# Side-chain swaps in a minibinder against a bacterial nitroreductase

Target, bacterial nitroreductase: MTNTFLSRLDWRFATKKFDATKKLTSEQLNEIIRAVRFAPTSFGVQPFHVVVVTDPALRKELRAISYDQSQVTDASHLLVFCARTDLAARVDGYVEEMTGGNVEAKASTKSYADMMHGALDSRTEEVAFAWASKQTYIAFGFGLAAAAELGIDACPMEGFDTVAVDKVLGLPAHIRSIAYVAVGMRAVEPTYPKFRFSEDDLFEYR

Starting minibinder: GKIYNMDNKKEFIEFVQDMIKKYPGLAEVVAQHPVDQLQARFKLLDAMRKALKAKGEEALAEEVMDAINRLNFQN

Predicted complex (target, then binder):
């Protein structure tokens, strides 16, 4: 028996109704978090932040600013994916962590660091946010795939008031929410089939 | 009923017009909301849902909640 992501492509669904009595184990949640953490990003600078919301009172508050969608309270966990716009500081943090603060290692990394700063530092807030959001959606996709790999239901969502969510979560101005993944177990089976454009529409071979 | 592709602007507008046909009081709510951007569509649907619930139209409010859920990422 195989429990692969590919074997679950028909089964996984953007689940709208979760069974509130069913929770992920710590091990299951940790595997999803690990998959998110190991997503590739441009330059490897990982310009994302994920808030794992467990507090039931906070889940209710978020539901009120997420158009009363039941996934927000009824799923086992809510992962709030955020893009970071503090790109220059992020490059500096990347270099510091990768080198362990070692002067010689920093010197050998300087050319790469200068290239990253040259590419990223001059971006406006809007450009930084758009670019970081693309990176964050890679990690978001890894989370969805990991849930499917584990036989866990996941609902990706963009339907919420981002400004209100950022305030409720106490996020600094340079960390801005973009999407949720609600993870848990479905309460009901999907009521309609998946639709995908044909392979000829989506793919071109050259 | 018809299942609308809420990401398609013409179909979104058709859904909204269908709801106004079922409850004409929604026309004032709809007139105050642009529908060009994704977040604006969520806000319109939420305003419609709240107006319907305030008037006791629970079945219609559920149709709008289903539309909100369809506006998110699909299957």
């Amino acid at each position: 028996m195989t429990n692969t992501f590919l074997s679950r492509l028909d089964w996984r669904f953007a689940t709208k109704k979760f069974d509130a009595t069913k929770k992920l184990t710590s091990e299951q949640l940790n595997e999803i978090i690990r998959a998110v953490r190991f997503a590739p990003t441009s330059f490897g600078v990982q310009p994302f932040h994920v808030v794992v919301v467990t507090d039931p009172a906070l889940r209710k508050e978020l539901r009120a600013i997420s158009y009363d969608q039941s996934q927000v309270t009824d799923a086992s966990h809510l992962l709030v994916f955020c893009a970071r716009t503090d790109l220059a500081a992020r490059v500096d943090g990347y270099v510091e962590e990768m080198t362990g603060g070692n002067v010689e290692a920093k010197a050998s990394t300087k050319s790469y660091a200068d290239m990253m700063h040259g590419a990223l530092d001059s971006r406006t807030e809007e450009v930084a946010f758009a670019w970081a959001s693309k990176q964050t959606y890679i990690a978001f996709g890894f989370g969805l795939a990991a849930a499917a790999e584990l036989g866990i239901d996941a609902c990706p969502m963009e339907g919420f008031d981002t400004v209100a969510v950022d305030k409720v979560l106490g996020l600094p101005a340079h960390i801005r929410s973009i999407a949720y993944v609600a993870v848990g177990m479905r309460a009901v089976e999907p009521t309609y089939p998946k639709f995908r454009f044909s392979e000829d529409d989506l793919f071109e071979y050259r | 009923g018809k299942i609308y592709n809420m990401d398609n602007k013409k179909e979104f507008i058709e859904f909204v017009q269908d709801m106004i046909k079922k409850y004409p009081g929604l026309a004032e709510v709809v007139a105050q909301h642009p529908v060009d951007q994704l977040q604006a569509r969520f806000k319109l649907l939420d305003a419609m849902r709240k107006a319907l619930k305030a008037k006791g139209e629970e079945a219609l409010a559920e149709e709008v909640m289903d539309a909100i859920n369809r506006l998110n990422f699909q299957n």

Every structure and outcome here reflects a computed prediction of the interface, not a laboratory measurement.

## 1. R49K

When R49K is introduced into the starting design, predicted binding is essentially unchanged. Binder R49, on helix 3, forms a salt bridge with target D68, whereas lysine hydrogen-bonds to the backbone of target Y67. One polar contact apparently compensates for the other. The starting design remains the parent, the best design so far and the basis for the next variant.

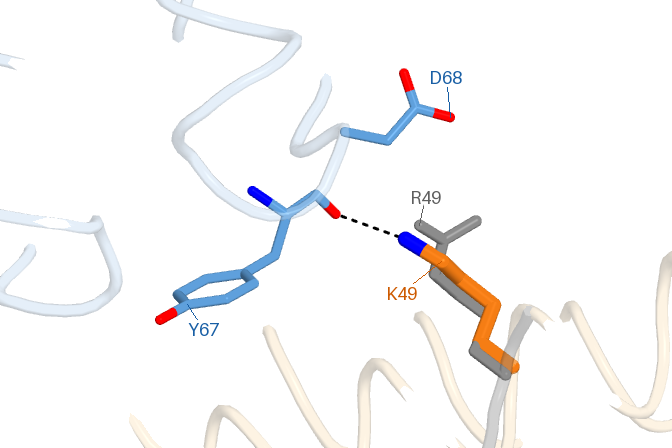
R49K beside target Y67 and D68, with the old side chain gray, the new one orange and target residues blue. Only one of the repeated predictions is pictured each time, with dashes for its possible hydrogen bonds; the description keeps to bonds found in a majority of the models.

## 2. N72E

After N72E, the binder is predicted to hold the target more tightly than the parent does. In the binder's C-terminal loop, glutamate keeps asparagine's hydrogen bonds to target Q69 and the backbone of E158 and G159, still rests against M157, and now also packs against Q69.

The longer side chain may fill this site better, enough to outweigh losses nearby: binder N69 gives up hydrogen bonds to target K16 and Q71, and binder R70 leaves target Y192. This variant becomes the parent.

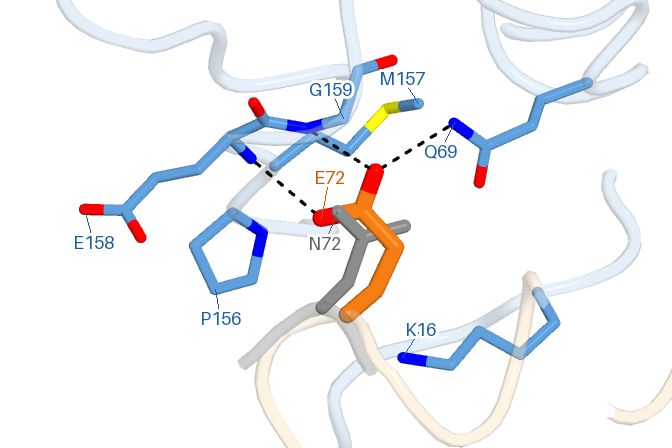
N72E among target K16, Q69 and P156 through G159.

## 3. D46Y/N69E/N75S

With D46Y/N69E/N75S, binding is expected to increase relative to the parent. On helix 3, Y46 lies against target Y67 as aspartate did. On helix 4, E69 stays against target K16 and adds a salt bridge to K17. At the binder's tip, S75 preserves asparagine's contacts with target R12, F13, K194 and R196, and its backbone gains a hydrogen bond to R196.

An acid beside two lysines and an aromatic ring beside a tyrosine both make chemical sense, but no single swap can take the credit. All three carry forward.

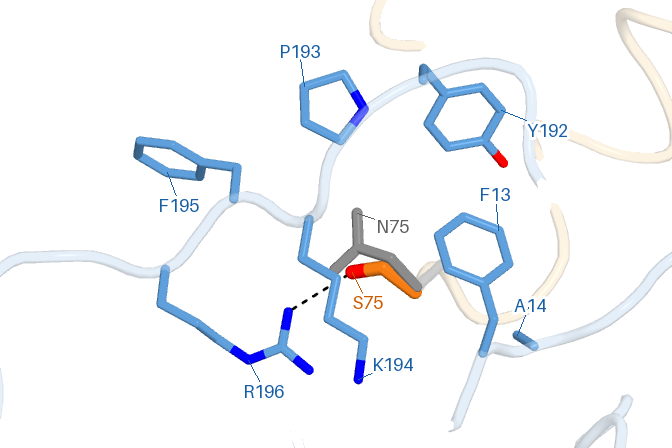
N75S near target F13, A14 and Y192 through R196.

## 4. M65Q

M65Q is predicted to leave the binder gripping the target less tightly. Methionine on helix 4 packs against target D68, while glutamine instead hydrogen-bonds to the backbone of Y67 and D68. Binder R49 gains packing against D68, but binder Q39 and Q74 lose their hydrogen bonds to target Y67 and Y192, respectively. The new bonds may not repay those losses and the cost of stripping water from an amide. The parent keeps M65.

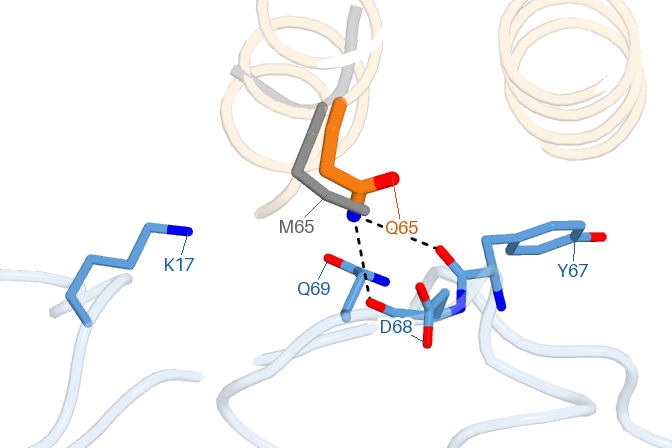
M65Q beside target K17, Y67, D68 and Q69.

## 5. Q39Y/F42T/Q74W

The prediction for Q39Y/F42T/Q74W against the target: strongly unfavorable. In the parent, Q39 hydrogen-bonds to target Y67 and the E158 backbone, F42 sits against target Y67 and G159, and Q74 hydrogen-bonds to target Y192. The variant cannot be placed reliably, so its contacts are unknown. Losing the ring at 42 or adding bulk at 39 or 74 could each be responsible. The parent stands.

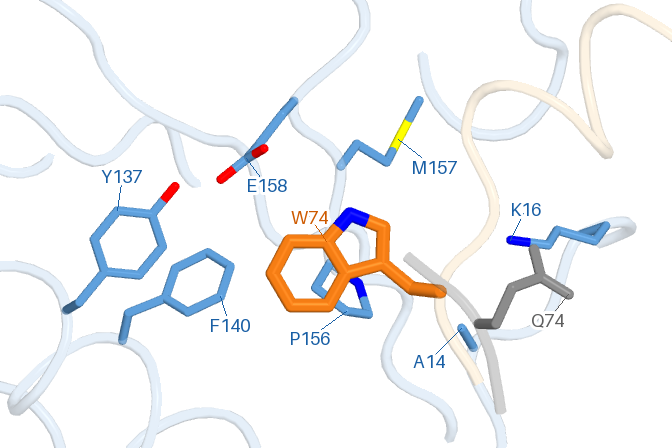
Q74W with target A14, K16, Y137, F140 and P156 through E158.

## 6. Y23N/Y46D/E72N

Following Y23N/Y46D/E72N, modelled binding is much weaker. Binder position 23 has no lasting target contact in either form, and D46 still meets target Y67. N72 retains the hydrogen bonds but loses packing against target Q69, while the binder's S75 backbone releases target R196.

New contacts with target K16, Y137 and E158 do not rescue the variant. Reversing the helpful N72E swap probably contributes, although the other swaps may too. None is kept.

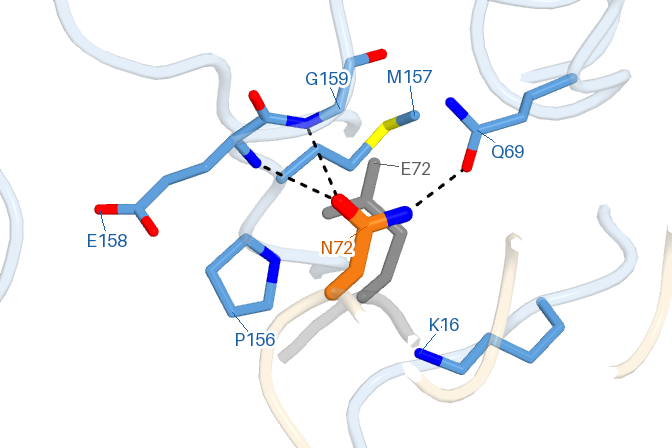
E72N among target K16, Q69 and P156 through G159.

## 7. F73Q

When F73Q is introduced into the parent, predicted binding is greatly weakened. The binder's F73 ring nestles against target F140, P156, M157 and E158, and its backbone hydrogen-bonds to K16. With glutamine, no dependable binding arrangement emerges. This single swap suggests that the ring anchors the terminal loop on a largely nonpolar patch, which a polar amide suits poorly. F73 stays.

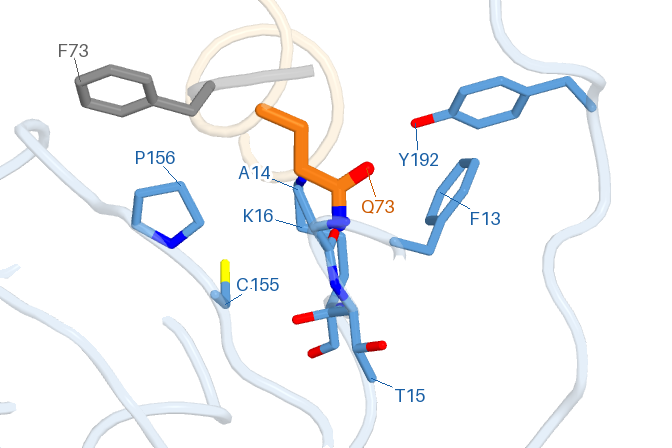
F73Q laid onto the parent's pose, near target F13 through K16, C155, P156 and Y192.

## 8. Q39L/K43F/E69R

After Q39L/K43F/E69R, the binder is expected to hold the target far more loosely. Leucine cannot make the side-chain hydrogen bonds of Q39, and phenylalanine replaces a lysine that lies against target Y67. Arginine puts positive charge where E69 meets target K16 and K17. Repulsion there is plausible, but the variant's placement is uncertain and the three effects cannot be separated. The parent is retained.

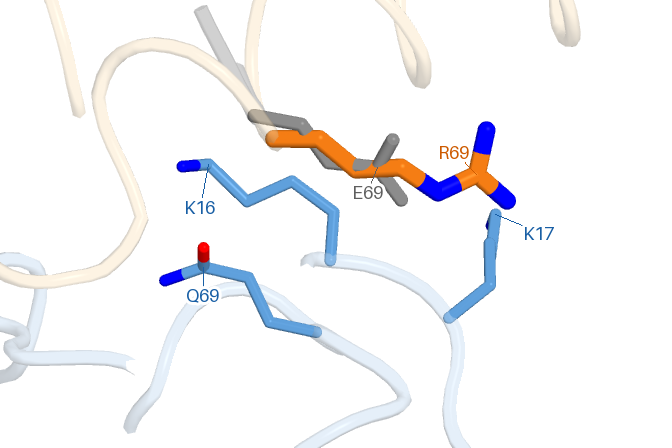
E69R laid onto the parent's pose, beside target K16, K17 and Q69.

## 9. K2P/D7G/Q37S

With K2P/D7G/Q37S, binding is expected to rise above the parent's. All three positions lie in binder loops, and none touches the target consistently before or after, so contacts do not explain the gain. Proline restricts a backbone and glycine frees it, making an effect on the binder's own shape conceivable. This variant becomes the parent.

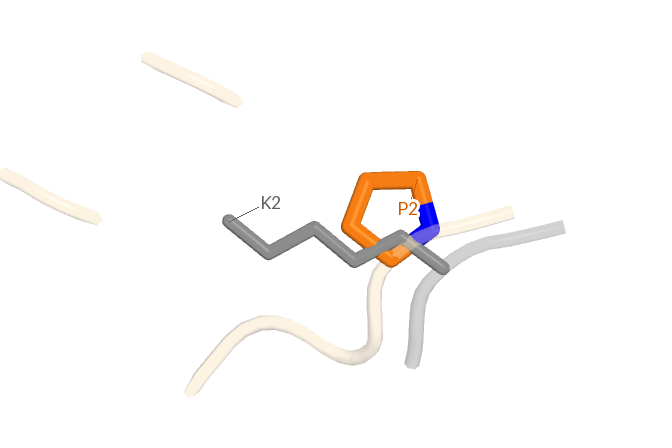
K2P, with no target residue close enough to be drawn.

## 10. E72I

E72I is predicted to leave the binder much less tightly bound. Isoleucine has no polar group to take over glutamate's hydrogen bonds to target Q69 and the E158 and G159 backbone, and the modelled complex is too uncertain to read new contacts. The site appears to need hydrogen bonding as well as packing, though isoleucine's branched shape may also interfere. E72 stays.

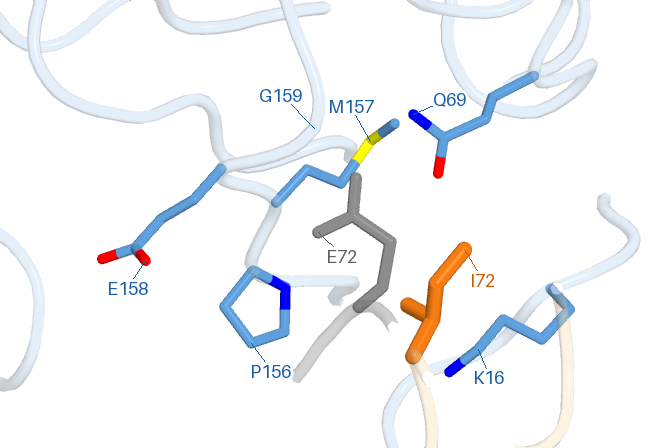
E72I among target K16, Q69 and P156 through G159.

## 11. Q39I

The prediction for Q39I against the target: essentially no effect. On helix 3, glutamine's hydrogen bonds to target Y67 and the E158 backbone give way to glancing contact with Y67, E158 and F160. Those bonds seem to add little net benefit, perhaps because water can replace them. The parent keeps Q39.

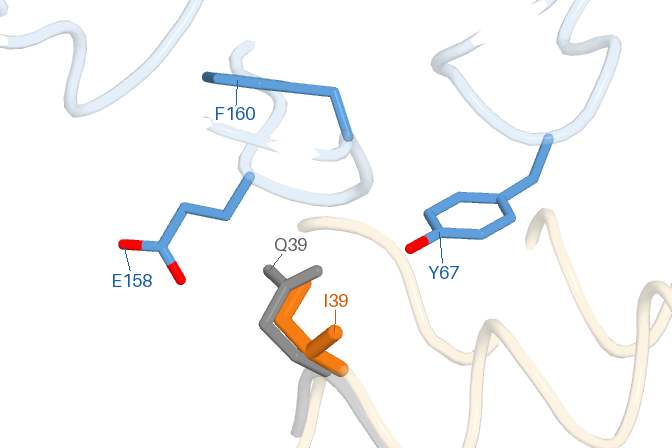
Q39I beside target Y67, E158 and F160.

## 12. Y46D/E72N/Q74E

Following Y46D/E72N/Q74E, computed binding is far weaker. D46 remains against target Y67, but N72 again lacks packing against target Q69. E74 loses glutamine's hydrogen bond to target Y192 and only grazes it and A14. The binder's S75 backbone also lets go of target K194 and R196.

Despite added contacts with target K16 and E158, the terminal loop appears less well seated, with no single swap clearly to blame. The parent stands.

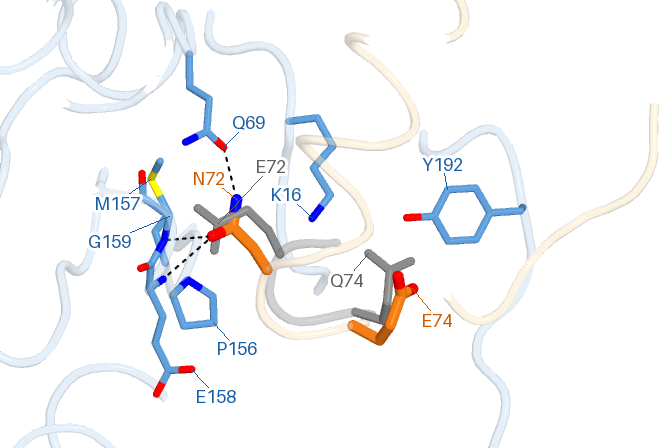
E72N and Q74E with target K16, Q69, P156 through G159 and Y192.

## 13. Y46I/I68N/E69D

When Y46I/I68N/E69D is introduced into the parent, predicted binding falls sharply. I46 still contacts target Y67. N68 trades packing against target Q69 for a hydrogen bond to the Y67 backbone, and the shorter D69 keeps the salt bridge to target K17 but no longer packs against K16.

Although binder F42 gains contact with target Q69, binder E72 loses its hold on that residue. E72 adds a backbone hydrogen bond to target K16 but sits near the like charge of E158, and binder F73 parts from target F140. Disturbing E72 and F73 may explain the drop. The swaps are discarded.

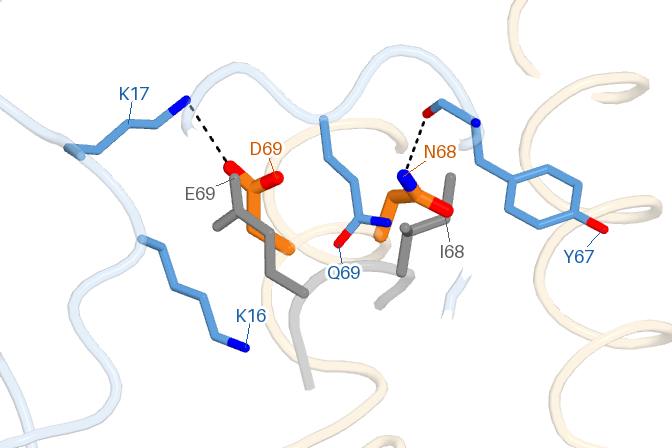
E69D and I68N beside target K16, K17, Y67 and Q69.

## 14. M65Q/E72N/S75N

After M65Q/E72N/S75N, the binder's predicted hold is much looser than the parent's. Q65 hydrogen-bonds to the backbone of target Y67 and D68, this time preserving packing against D68. N72 loses packing against target Q69, and N75 lacks serine's side-chain bond to target R196 and backbone bond to K194.

Among other shifts, binder I3 meets target Y192 while binder Q74 loses its bond there. Q65 and N72 have each fared worse in single comparisons, so both probably contribute. The parent is unchanged.

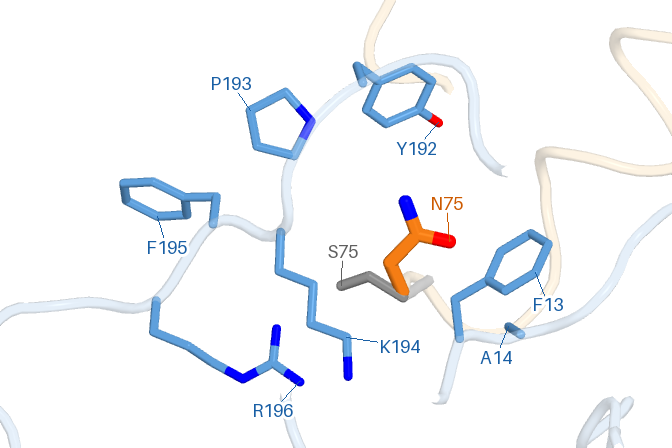
S75N near target F13, A14 and Y192 through R196.

## 15. A27K/R49K/E72N

With A27K/R49K/E72N, binding is expected to decrease greatly. Position 27, on binder helix 2, has no persistent target contact either way, and K49 maintains the salt bridge to target D68. N72 loses packing against target Q69, binder M65 shifts from target D68 to Q69, and the terminal loop loses hydrogen bonds to target Y192 and R196.

Since R49K alone is neutral in the starting design, E72N is the likeliest cause, though A27K is untested alone. The parent is retained.

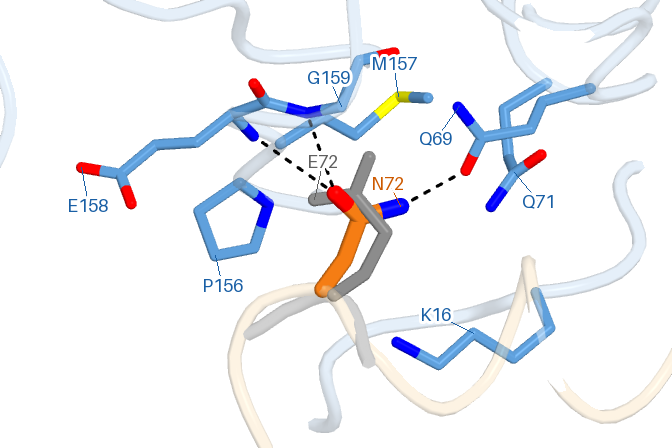
E72N among target K16, Q69, Q71 and P156 through G159.

## The resulting design

The best design carries K2P/D7G/Q37S/D46Y/N69E/N72E/N75S. Its interface is confidently modelled, and it is predicted to bind far better than the start.

Final sequence: GPIYNMGNKKEFIEFVQDMIKKYPGLAEVVAQHPVDSLQARFKLLYAMRKALKAKGEEALAEEVMDAIERLEFQS

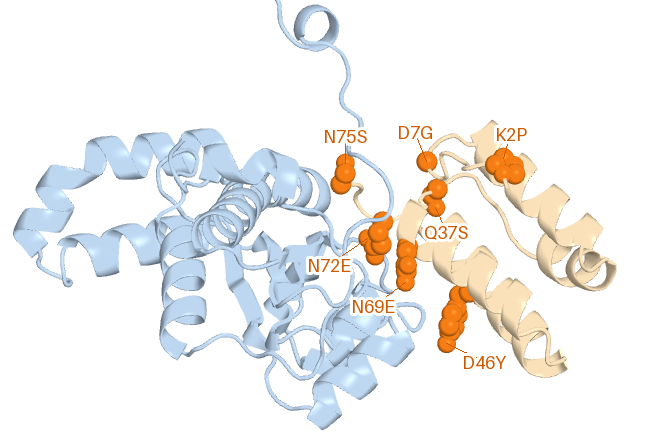
The whole final complex, with the target pale blue, the binder pale orange and side chains that differ from the start as orange spheres.

## What this target wants from a binder

The predictions favor a well-seated C-terminal loop, with the clearest evidence at binder positions 72 and 73. Glutamate at 72 combines hydrogen bonds to target Q69 and the E158 and G159 backbone with packing against Q69 and M157. Phenylalanine at 73 covers the nonpolar patch around target F140 and P156. On helix 4, methionine is preferred to glutamine at 65.

Evidence from grouped swaps is less certain. It favors serine at 75 beside target K194 and R196, glutamate at 69 beside target K16 and K17, isoleucine at 68 against target Q69, and aromatic rings at 42 and 46 against target Y67. The binder tolerates isoleucine at 39 and lysine at 49.

Above all, the predictions disfavor shortening E72 to asparagine, making it nonpolar with isoleucine, or trading F73 or M65 for a polar amide, even where that amide makes new hydrogen bonds.